User: The target is the bacterial small ribosomal subunit protein bS16: MVKIRLKRMGAKKRPFYRVVVADSRSPRDGRFIEEIGTYDPLAEPAAIQINTERALHWLETGAQPSDTARSLLRKAGVMREFHERRAGRNSQ

The starting binder is a nanobody, numbered sequentially along its chain: QVQLQESGGGLVQPGGSLRLSCAASGDISKIFLLGWYRQSPGKQRELVATIYNDGDTYHVYSVKGRFTISRENAKNAWYLQMNSLKPEDTGVYYCHAVTYDLDESWGQGTQVTVSS

Backbone model:
Amino acid sequence: MVKIRLKRMGAKKRPFYRVVVADSRSPRDGRFIEEIGTYDPLAEPAAIQINTERALHWLETGAQPSDTARSLLRKAGVMREFHERRAGRNSQ
Amino acid sequence: QVQLQESGGGLVQPGGSLRLSCAASGDISKIFLLGWYRQSPGKQRELVATIYNDGDTYHVYSVKGRFTISRENAKNAWYLQMNSLKPEDTGVYYCHAVTYDLDESWGQGTQVTVSS
């Protein structure tokens, strides 16, 4: 199973997260398939950077976002676009 | 929603110590990151220290070795122990929480004044 989740940048560094696609059997801090974005929760305002097309690609292939990753993709508008694409395919 | 309440600020002489507390209420189980910020008059608010839900911490260089962020799970409280205080540490200290839903909460702040 392929998952979308947050990977913490380096121990003892300012909190900063990479948004990664990984196999569910991989360790949380281990190898990943692709980095599709970043999240800086301590910036003002919080900084969200998502490669929308790569995120949509992985969602379309069945990758499962963690709860936090889903919230991040939602704020970036990716989840709305994904659901609209699925709804358009079903209605056609 | 998470509500945050800071306490423990005050006036202290250089070299002194203070312990700030941040009490959280509401959806506190959703907090994955909590931090202390400070704001001096006329400056932007700046990060001081942060703690992950797994207990790992980060302190900015200017306070490393003097300040320690910690958590007391039994009381749903976070602390900032401030030792060897300097006049440049003067400011309003804010507690900040981020939840898994990416909601952010700020406390109202507590004043710390380091002066002779």
């Amino acid at each position: 199973m392929v998952k979308i989740r947050l990977k913490r940048m380096g121990a003892k560094k300012r909190p900063f997260y990479r948004v990664v696609v990984a196999d569910s059997r991989s360790p949380r801090d281990g190898r990943f398939i692709e980095e599709i974005g970043t999240y800086d929760p301590l910036a003002e305002p919080a900084a969200i950077q998502i490669n929308t097309e790569r995120a949509l690609h992985w969602l379309e292939t069945g990758a499962q976002p963690s709860d936090t990753a889903r919230s991040l993709l939602r704020k970036a508008g990716v989840m709305r676009e994904f659901h609209e694409r699925r709804a358009g395919r079903n209605s056609q | 929603q998470v509500q945050l309440q800071e306490s423990g600020g005050g006036l202290v002489q250089p070299g002194g110590s203070l312990r700030l507390s941040c009490a959280a209420s509401g959806d506190i189980s959703k907090i994955f990151l909590l931090g202390w910020y400070r704001q001096s008059p006329g400056k932007q608010r700046e990060l001081v220290a942060t703690i992950y839900n797994d207990g790992d911490t980060y302190h900015v260089y200017s306070v490393k070795g003097r300040f320690t962020i910690s958590r007391e799970n039994a009381k749903n409280a976070w602390y900032l122990q401030m030792n060897s205080l300097k006049p440049e540490d003067t400011g309003v200290y804010y507690c900040h929480a981020v939840t898994y839903d990416l909601d952010e909460s700020w406390g109202q702040g507590t004043q710390v004044t380091v002066s002779s």

Where do they meet?

Advisor: Nothing here has been tested at the bench: the structures and all effects on binding are computed. The target's site includes a basic stretch from Arg8 to Tyr17, met mainly by the nanobody's CDR2. Beside it, a loop bearing Pro41, Leu42 and Glu44 meets CDR1 and the framework. CDR3 reaches the target's Tyr39 and a helix carrying Thr68, Ser71, Leu72 and Lys75.

User: What do V98D and D101T do together in CDR3?

Advisor: Predicted binding is greatly reduced. In the parent sequence, Val98 grazes the target's Tyr39 and Pro41, and Asp101 grazes Ser71 and Lys75. The candidate has no reliable docked position. A carboxylate may be poorly suited to those ring surfaces, but the two substitutions cannot be judged separately.

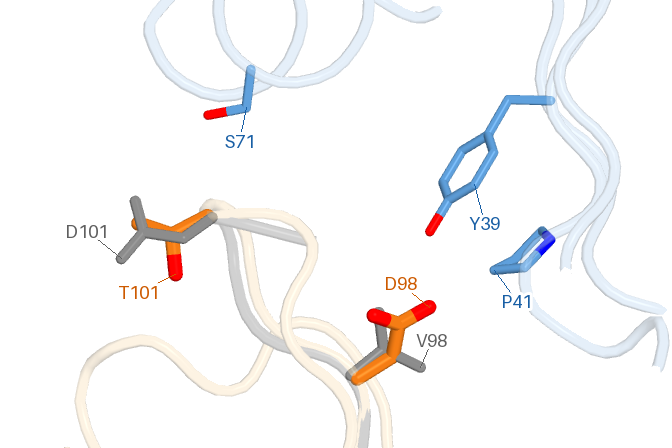
V98D and D101T laid onto the parent's pose near Tyr39, Pro41 and Ser71, with old side chains gray, new ones orange and target residues blue. Dashes in these pictures mark polar contacts in a single prediction; some don't hold up in repeat predictions, and the text doesn't count them.

User: And T50F with Y100S?

Advisor: This pair is expected to reduce affinity sharply. The binder's Thr50 rests against the target's Pro15 and Leu42, while its Tyr100 skims Thr68 and Ser71. Afterwards, the binder cannot be placed with confidence. Phenylalanine may crowd a spot that fits threonine, though losing the tyrosine could also matter.

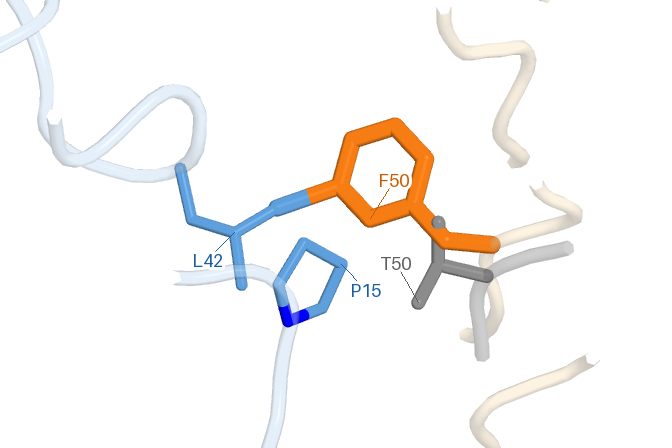
T50F beside the target's Pro15 and Leu42.

User: What about H96Y in CDR3?

Advisor: The modelled interface improves. His96 only brushes the target's Pro41 and Leu42, whereas Tyr96 hydrogen-bonds to the Pro41 backbone and lies against Leu42. The longer side chain apparently brings both ring and hydroxyl within reach. Elsewhere, the binder's Asp56 trades packing on Arg8 for contact with Ala11 and a hydrogen bond to the Lys12 backbone. This candidate becomes the parent sequence.

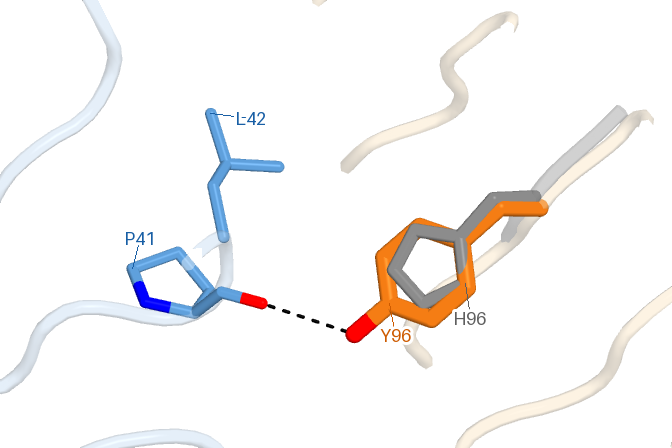
H96Y with the target's Pro41 and Leu42.

User: How does Y100F fare?

Advisor: Predicted binding is reduced. Like the tyrosine, Phe100 makes only glancing contact with the target's Thr68 and Ser71, now also with Asp67. The binder's Asp56 loses its bond to the Lys12 backbone. The hydroxyl may suit these polar surroundings, but no specific contact shows why.

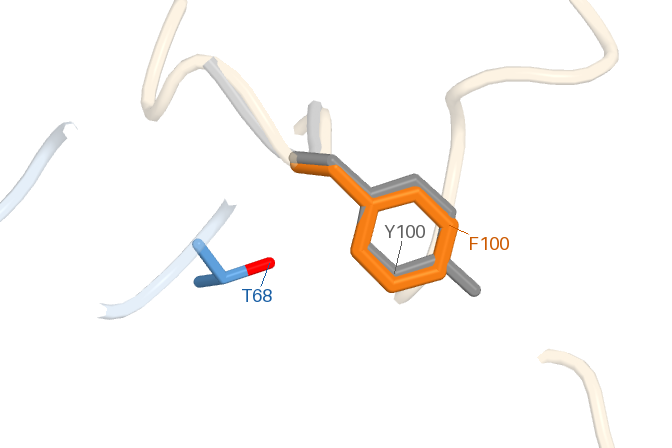
Y100F near the target's Thr68.

User: And next door, D101Y?

Advisor: It is predicted to destabilize the complex. Tyr101 leans on the target's Asp67 instead of grazing Ser71 and Lys75. The binder also gains a hydrogen bond from its Tyr100 backbone to Thr68, and Tyr37 packs against Leu42, but Asp56 lets go of Ala11 and Lys12. Removing a negative charge near Lys75 may outweigh the gains.

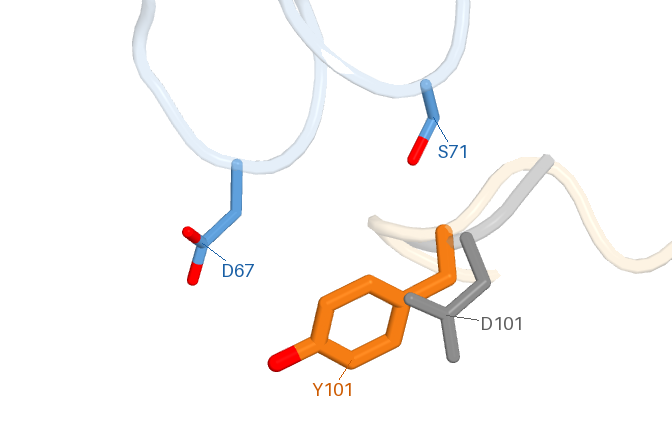
D101Y with the target's Asp67 and Ser71.

User: What happens with Y100Q?

Advisor: The modelled interface deteriorates. Gln100 hydrogen-bonds through its backbone to the target's Ser71, and the binder's Phe32 picks up Thr68, while Asp56 shifts from Ala11 and Lys12 back against Arg8. Phenylalanine has no hydroxyl and glutamine no ring, so this position may benefit from having both.

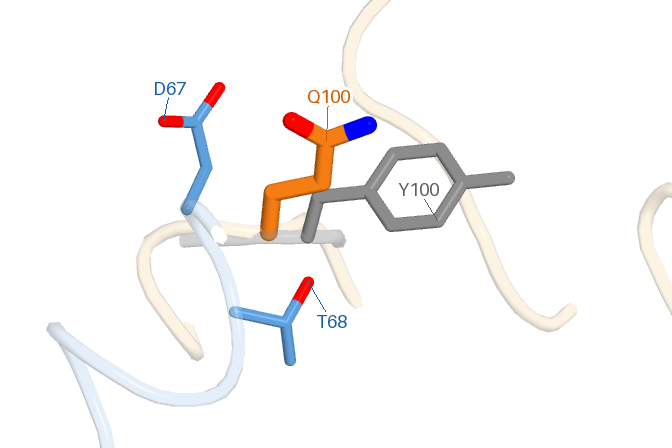
Y100Q near the target's Asp67 and Thr68.

User: In CDR2, what do Y52N and Y58L do together?

Advisor: They are predicted to destabilize the complex severely. In the parent sequence, Tyr52 covers the target's Arg8 and Pro15, and Tyr58 lies along Lys13, Arg14 and Pro15. With both replaced, no dependable binding pose emerges. Aromatic rings pack well against proline and long basic side chains, so lost surface is a plausible cause, though neither substitution is isolated.

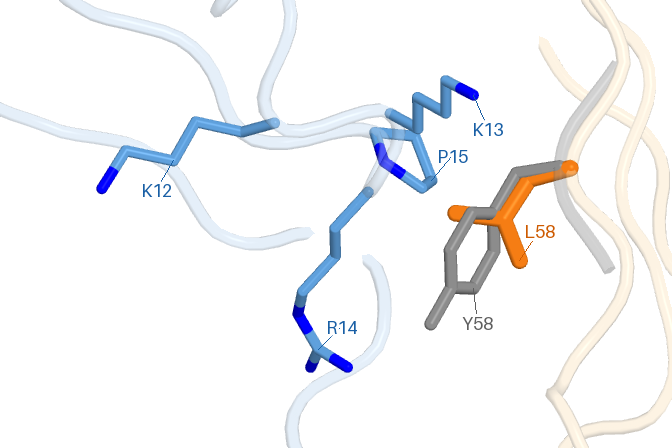
Y58L alongside the target's Lys12, Lys13, Arg14 and Pro15.

User: What does D101Q do?

Advisor: It is expected to reduce affinity. Gln101 touches the target's Ser71 and Lys75 as lightly as aspartate does. The binder's Tyr37 gains packing on Leu42, while Asp56 loses Ala11 and Lys12. As with D101Y, a negative charge disappears, which suggests that aspartate helps near Lys75 even without a firm contact.

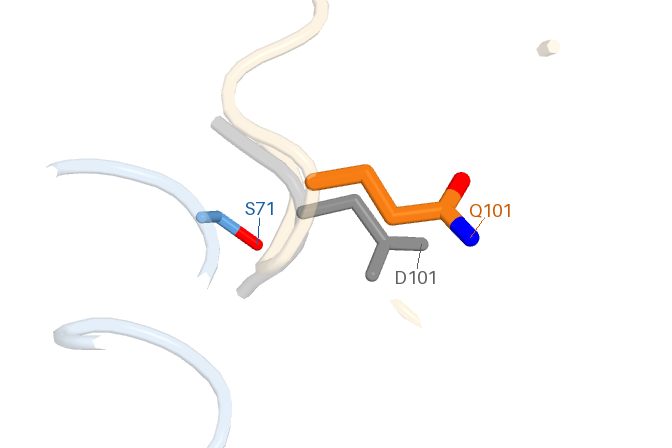
D101Q near the target's Ser71.

User: And N53S in CDR2?

Advisor: Predicted binding is reduced here. Neither asparagine nor serine keeps a steady contact with the target, so the contacts offer no explanation. An effect on the shape of CDR2 is possible.

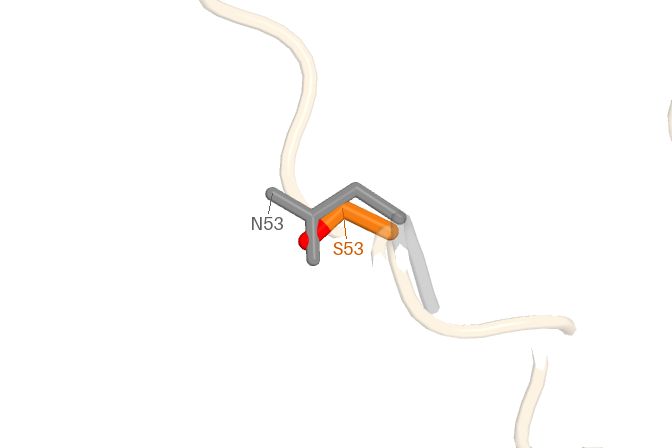
N53S, with no target residue close enough to be drawn.

User: How about F32L in CDR1?

Advisor: The modelled interface deteriorates. Leu32 still meets the target's Tyr17, as phenylalanine does, but the binder's Leu33 and Thr50 both lose Pro15, and Asp56 swaps packing on Ala11 for Arg8. The larger, flat ring may help seat its neighbours against the target.

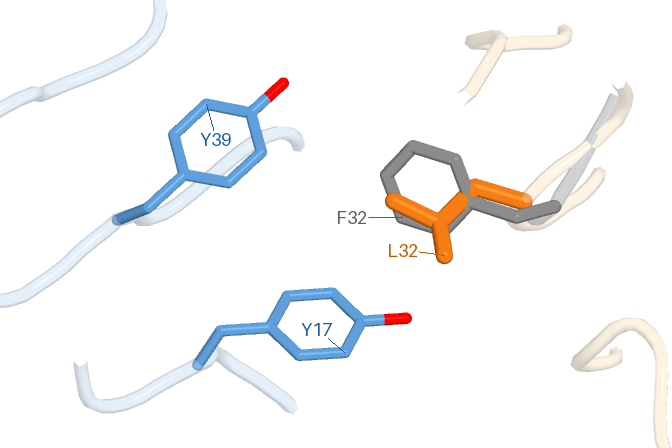
F32L with the target's Tyr17 and Tyr39.

User: What does L102I do in CDR3?

Advisor: It is expected to enhance affinity. Leu102 sits among the target's Tyr39, Ser71, Leu72 and Lys75; Ile102 keeps all of these and also reaches Thr68. The residues are equally large and both hydrophobic, so branching nearer the backbone probably gives a closer fit against the helix. Ile102 joins Tyr96 in the parent sequence.

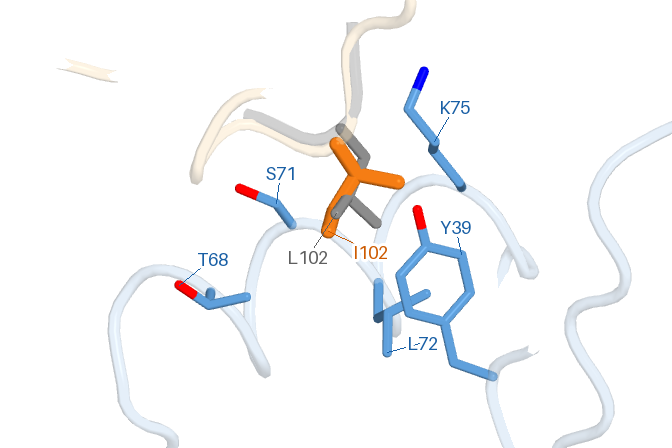
L102I among the target's Tyr39, Thr68, Ser71, Leu72 and Lys75.

User: What about D54Y in CDR2?

Advisor: Predicted binding is greatly reduced. Asp54 forms a salt bridge with the target's Arg8, whereas Tyr54 finds no lasting partner. The binder's Asp56 also loses Ala11 and Lys12. Exchanging a charge for a bulky ring probably weakens the attraction to this basic stretch and may disturb the loop.

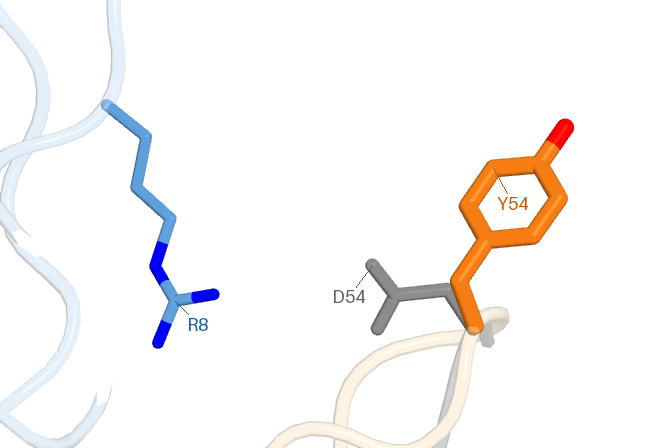
D54Y near the target's Arg8.

User: And Y52E together with E104H?

Advisor: The pair is predicted to stabilize the complex. Tyr52 lies against the target's Arg8, Pro15 and Tyr17. Glu52 gives up Pro15 but stays against Arg8, forms a salt bridge with it and hydrogen-bonds to Tyr17. The binder's Asp54 loses its own bridge to Arg8, so glutamate seems to take over that role.

In CDR3, Glu104 only skims the target's Tyr39, Pro41 and Ala46, while His104 hydrogen-bonds to Tyr39 and rests on Ala46. The binder's Val98 also settles onto Pro41. Either substitution could supply the gain, and both enter the parent sequence.

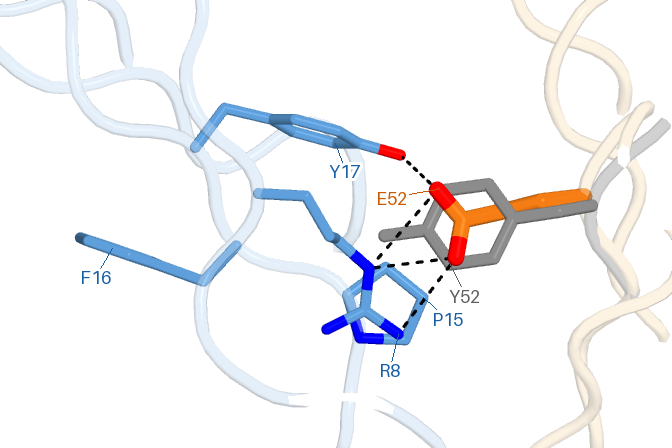
Y52E with the target's Arg8, Pro15, Phe16 and Tyr17.

User: How does L33R in CDR1 fare?

Advisor: It is expected to reduce affinity sharply. Leu33 nestles against the target's Pro15, Pro41 and Leu42, and with arginine there the binder has no convincing placement. A long, charged side chain is probably hard to bury in this nonpolar patch.

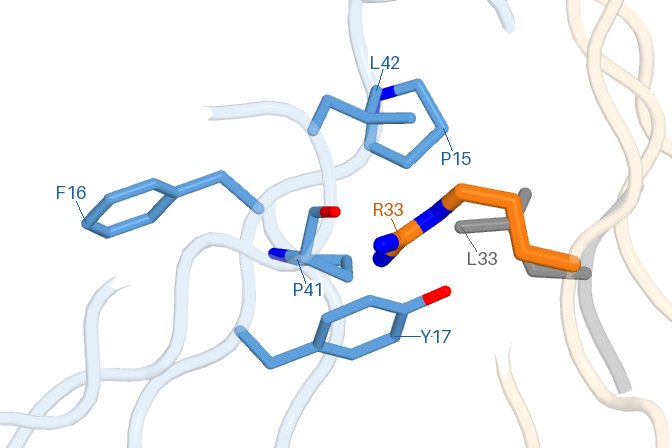
L33R laid onto the parent's pose by the target's Pro15, Phe16, Tyr17, Pro41 and Leu42.

User: What happens with Y96V?

Advisor: The modelled interface deteriorates badly. Valine keeps neither the tyrosine's bond to the target's Pro41 backbone nor its packing on Leu42, presumably because it is too short. The binder's His104 bonds to that backbone instead, abandoning Tyr39 and Ala46, and its Tyr37 no longer packs on Leu42.

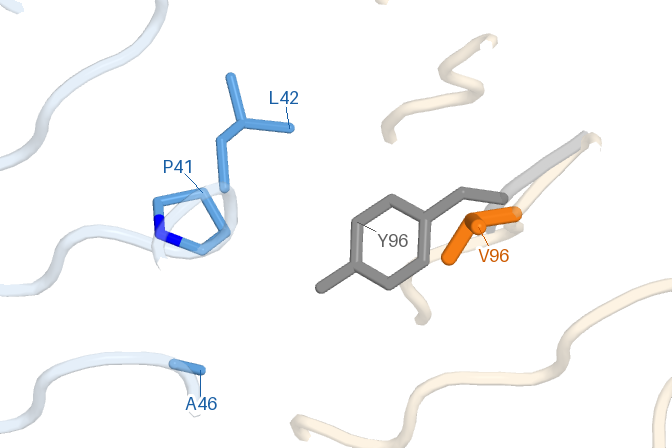
Y96V near the target's Pro41, Leu42 and Ala46.

User: And Y96F?

Advisor: Predicted binding is again greatly reduced. Phe96 still lies against the target's Leu42 but cannot hydrogen-bond to the Pro41 backbone. Packing is also lost between the binder's Tyr37 and Leu42, His104 and Ala46, and Trp106 and Glu44. Since only the hydroxyl is removed, its bond appears to anchor this whole region.

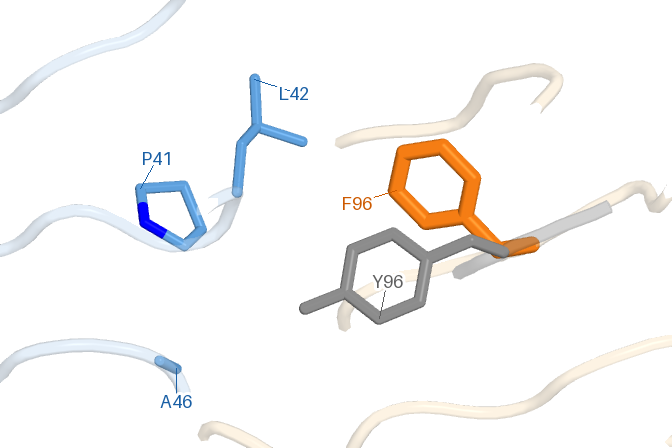
Y96F near the target's Pro41, Leu42 and Ala46.

User: What does D56M do in CDR2?

Advisor: Predicted binding is essentially unchanged. Met56 keeps the contact with the target's Ala11 but lacks aspartate's salt bridge to Arg8 and its bond to the Lys12 backbone. Those may be dispensable with the binder's Glu52 engaging Arg8, which also cautions against blaming earlier setbacks on Asp56 alone. The parent sequence keeps aspartate.

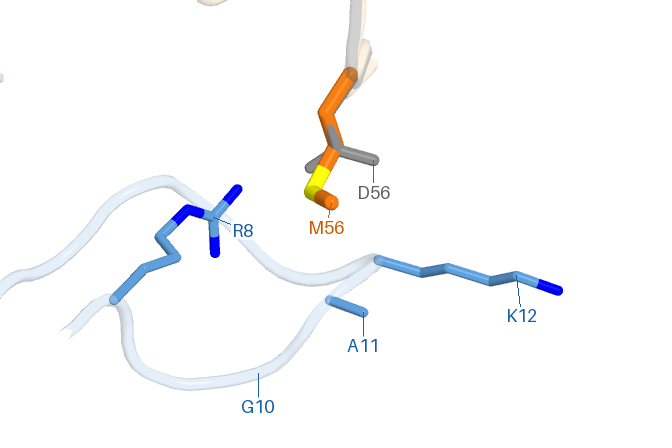
D56M beside the target's Arg8, Gly10, Ala11 and Lys12.

User: What about D101Q combined with I102Q?

Advisor: Together they are predicted to destabilize the complex. Gln101 grazes the target's Ser71 and Lys75, as aspartate does. Gln102 keeps isoleucine's contacts with Tyr39, Ser71, Leu72 and Lys75 and adds a hydrogen bond to Ser71. However, the binder's Asp103 loses a salt bridge with Lys75, and its Tyr37 stops packing on Leu42. D101Q alone is unfavorable in an earlier parent, so the effect of I102Q remains uncertain.

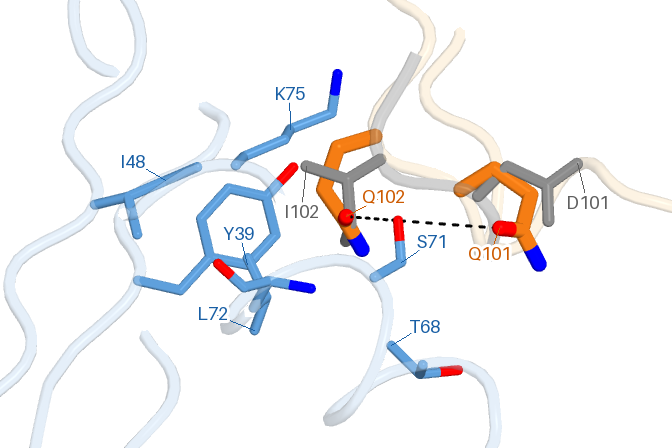
D101Q and I102Q with the target's Tyr39, Ile48, Thr68, Ser71, Leu72 and Lys75.

User: Which design comes out best overall?

Advisor: The one carrying Y52E, H96Y, L102I and E104H: QVQLQESGGGLVQPGGSLRLSCAASGDISKIFLLGWYRQSPGKQRELVATIENDGDTYHVYSVKGRFTISRENAKNAWYLQMNSLKPEDTGVYYCYAVTYDIDHSWGQGTQVTVSS

Its predicted binding is greatly improved over the start, and its interface is modelled with confidence.

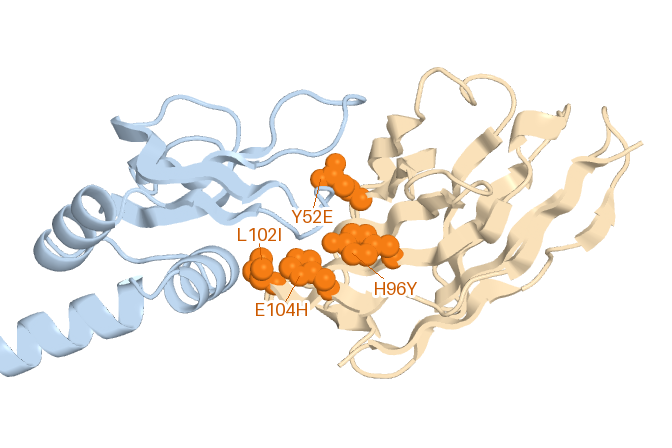
The whole final complex, with the target pale blue, the binder pale orange and side chains that differ from the start as orange spheres.

User: So what does this target want from a binder?

Advisor: The predictions favor nonpolar cover for the target's Pro15, Pro41 and Leu42, supplied by the binder's Leu33, Thr50, Leu47 and Val98, with Phe32 against neighbouring Tyr17. They especially favor tyrosine at binder position 96, with its ring on Leu42 and its hydroxyl reaching the Pro41 backbone. Framework residues complete that grip: Tyr37 bonds to the Leu42 backbone, and Arg45 and Trp106 meet Glu44.

At the target's Arg8, they favor acidic CDR2 side chains. The best design uses Glu52 and keeps Asp54, while position 56 tolerates methionine. The binder's Tyr58 covers the adjacent basic loop. Toward the target's Tyr39 and helix, the preferred arrangement has hydrophobic Ile102, acidic Asp101 and Asp103 near Lys75, and His104 bonding to Tyr39, although His104 and Glu52 are only assessed as a pair.

The predictions argue against arginine at binder position 33, tyrosine at 54, a smaller side chain at 32 and losing the hydroxyl at 96. They also favor leaving Asn53, Tyr100 and Asp101 in place, even though these touch the target little or not at all.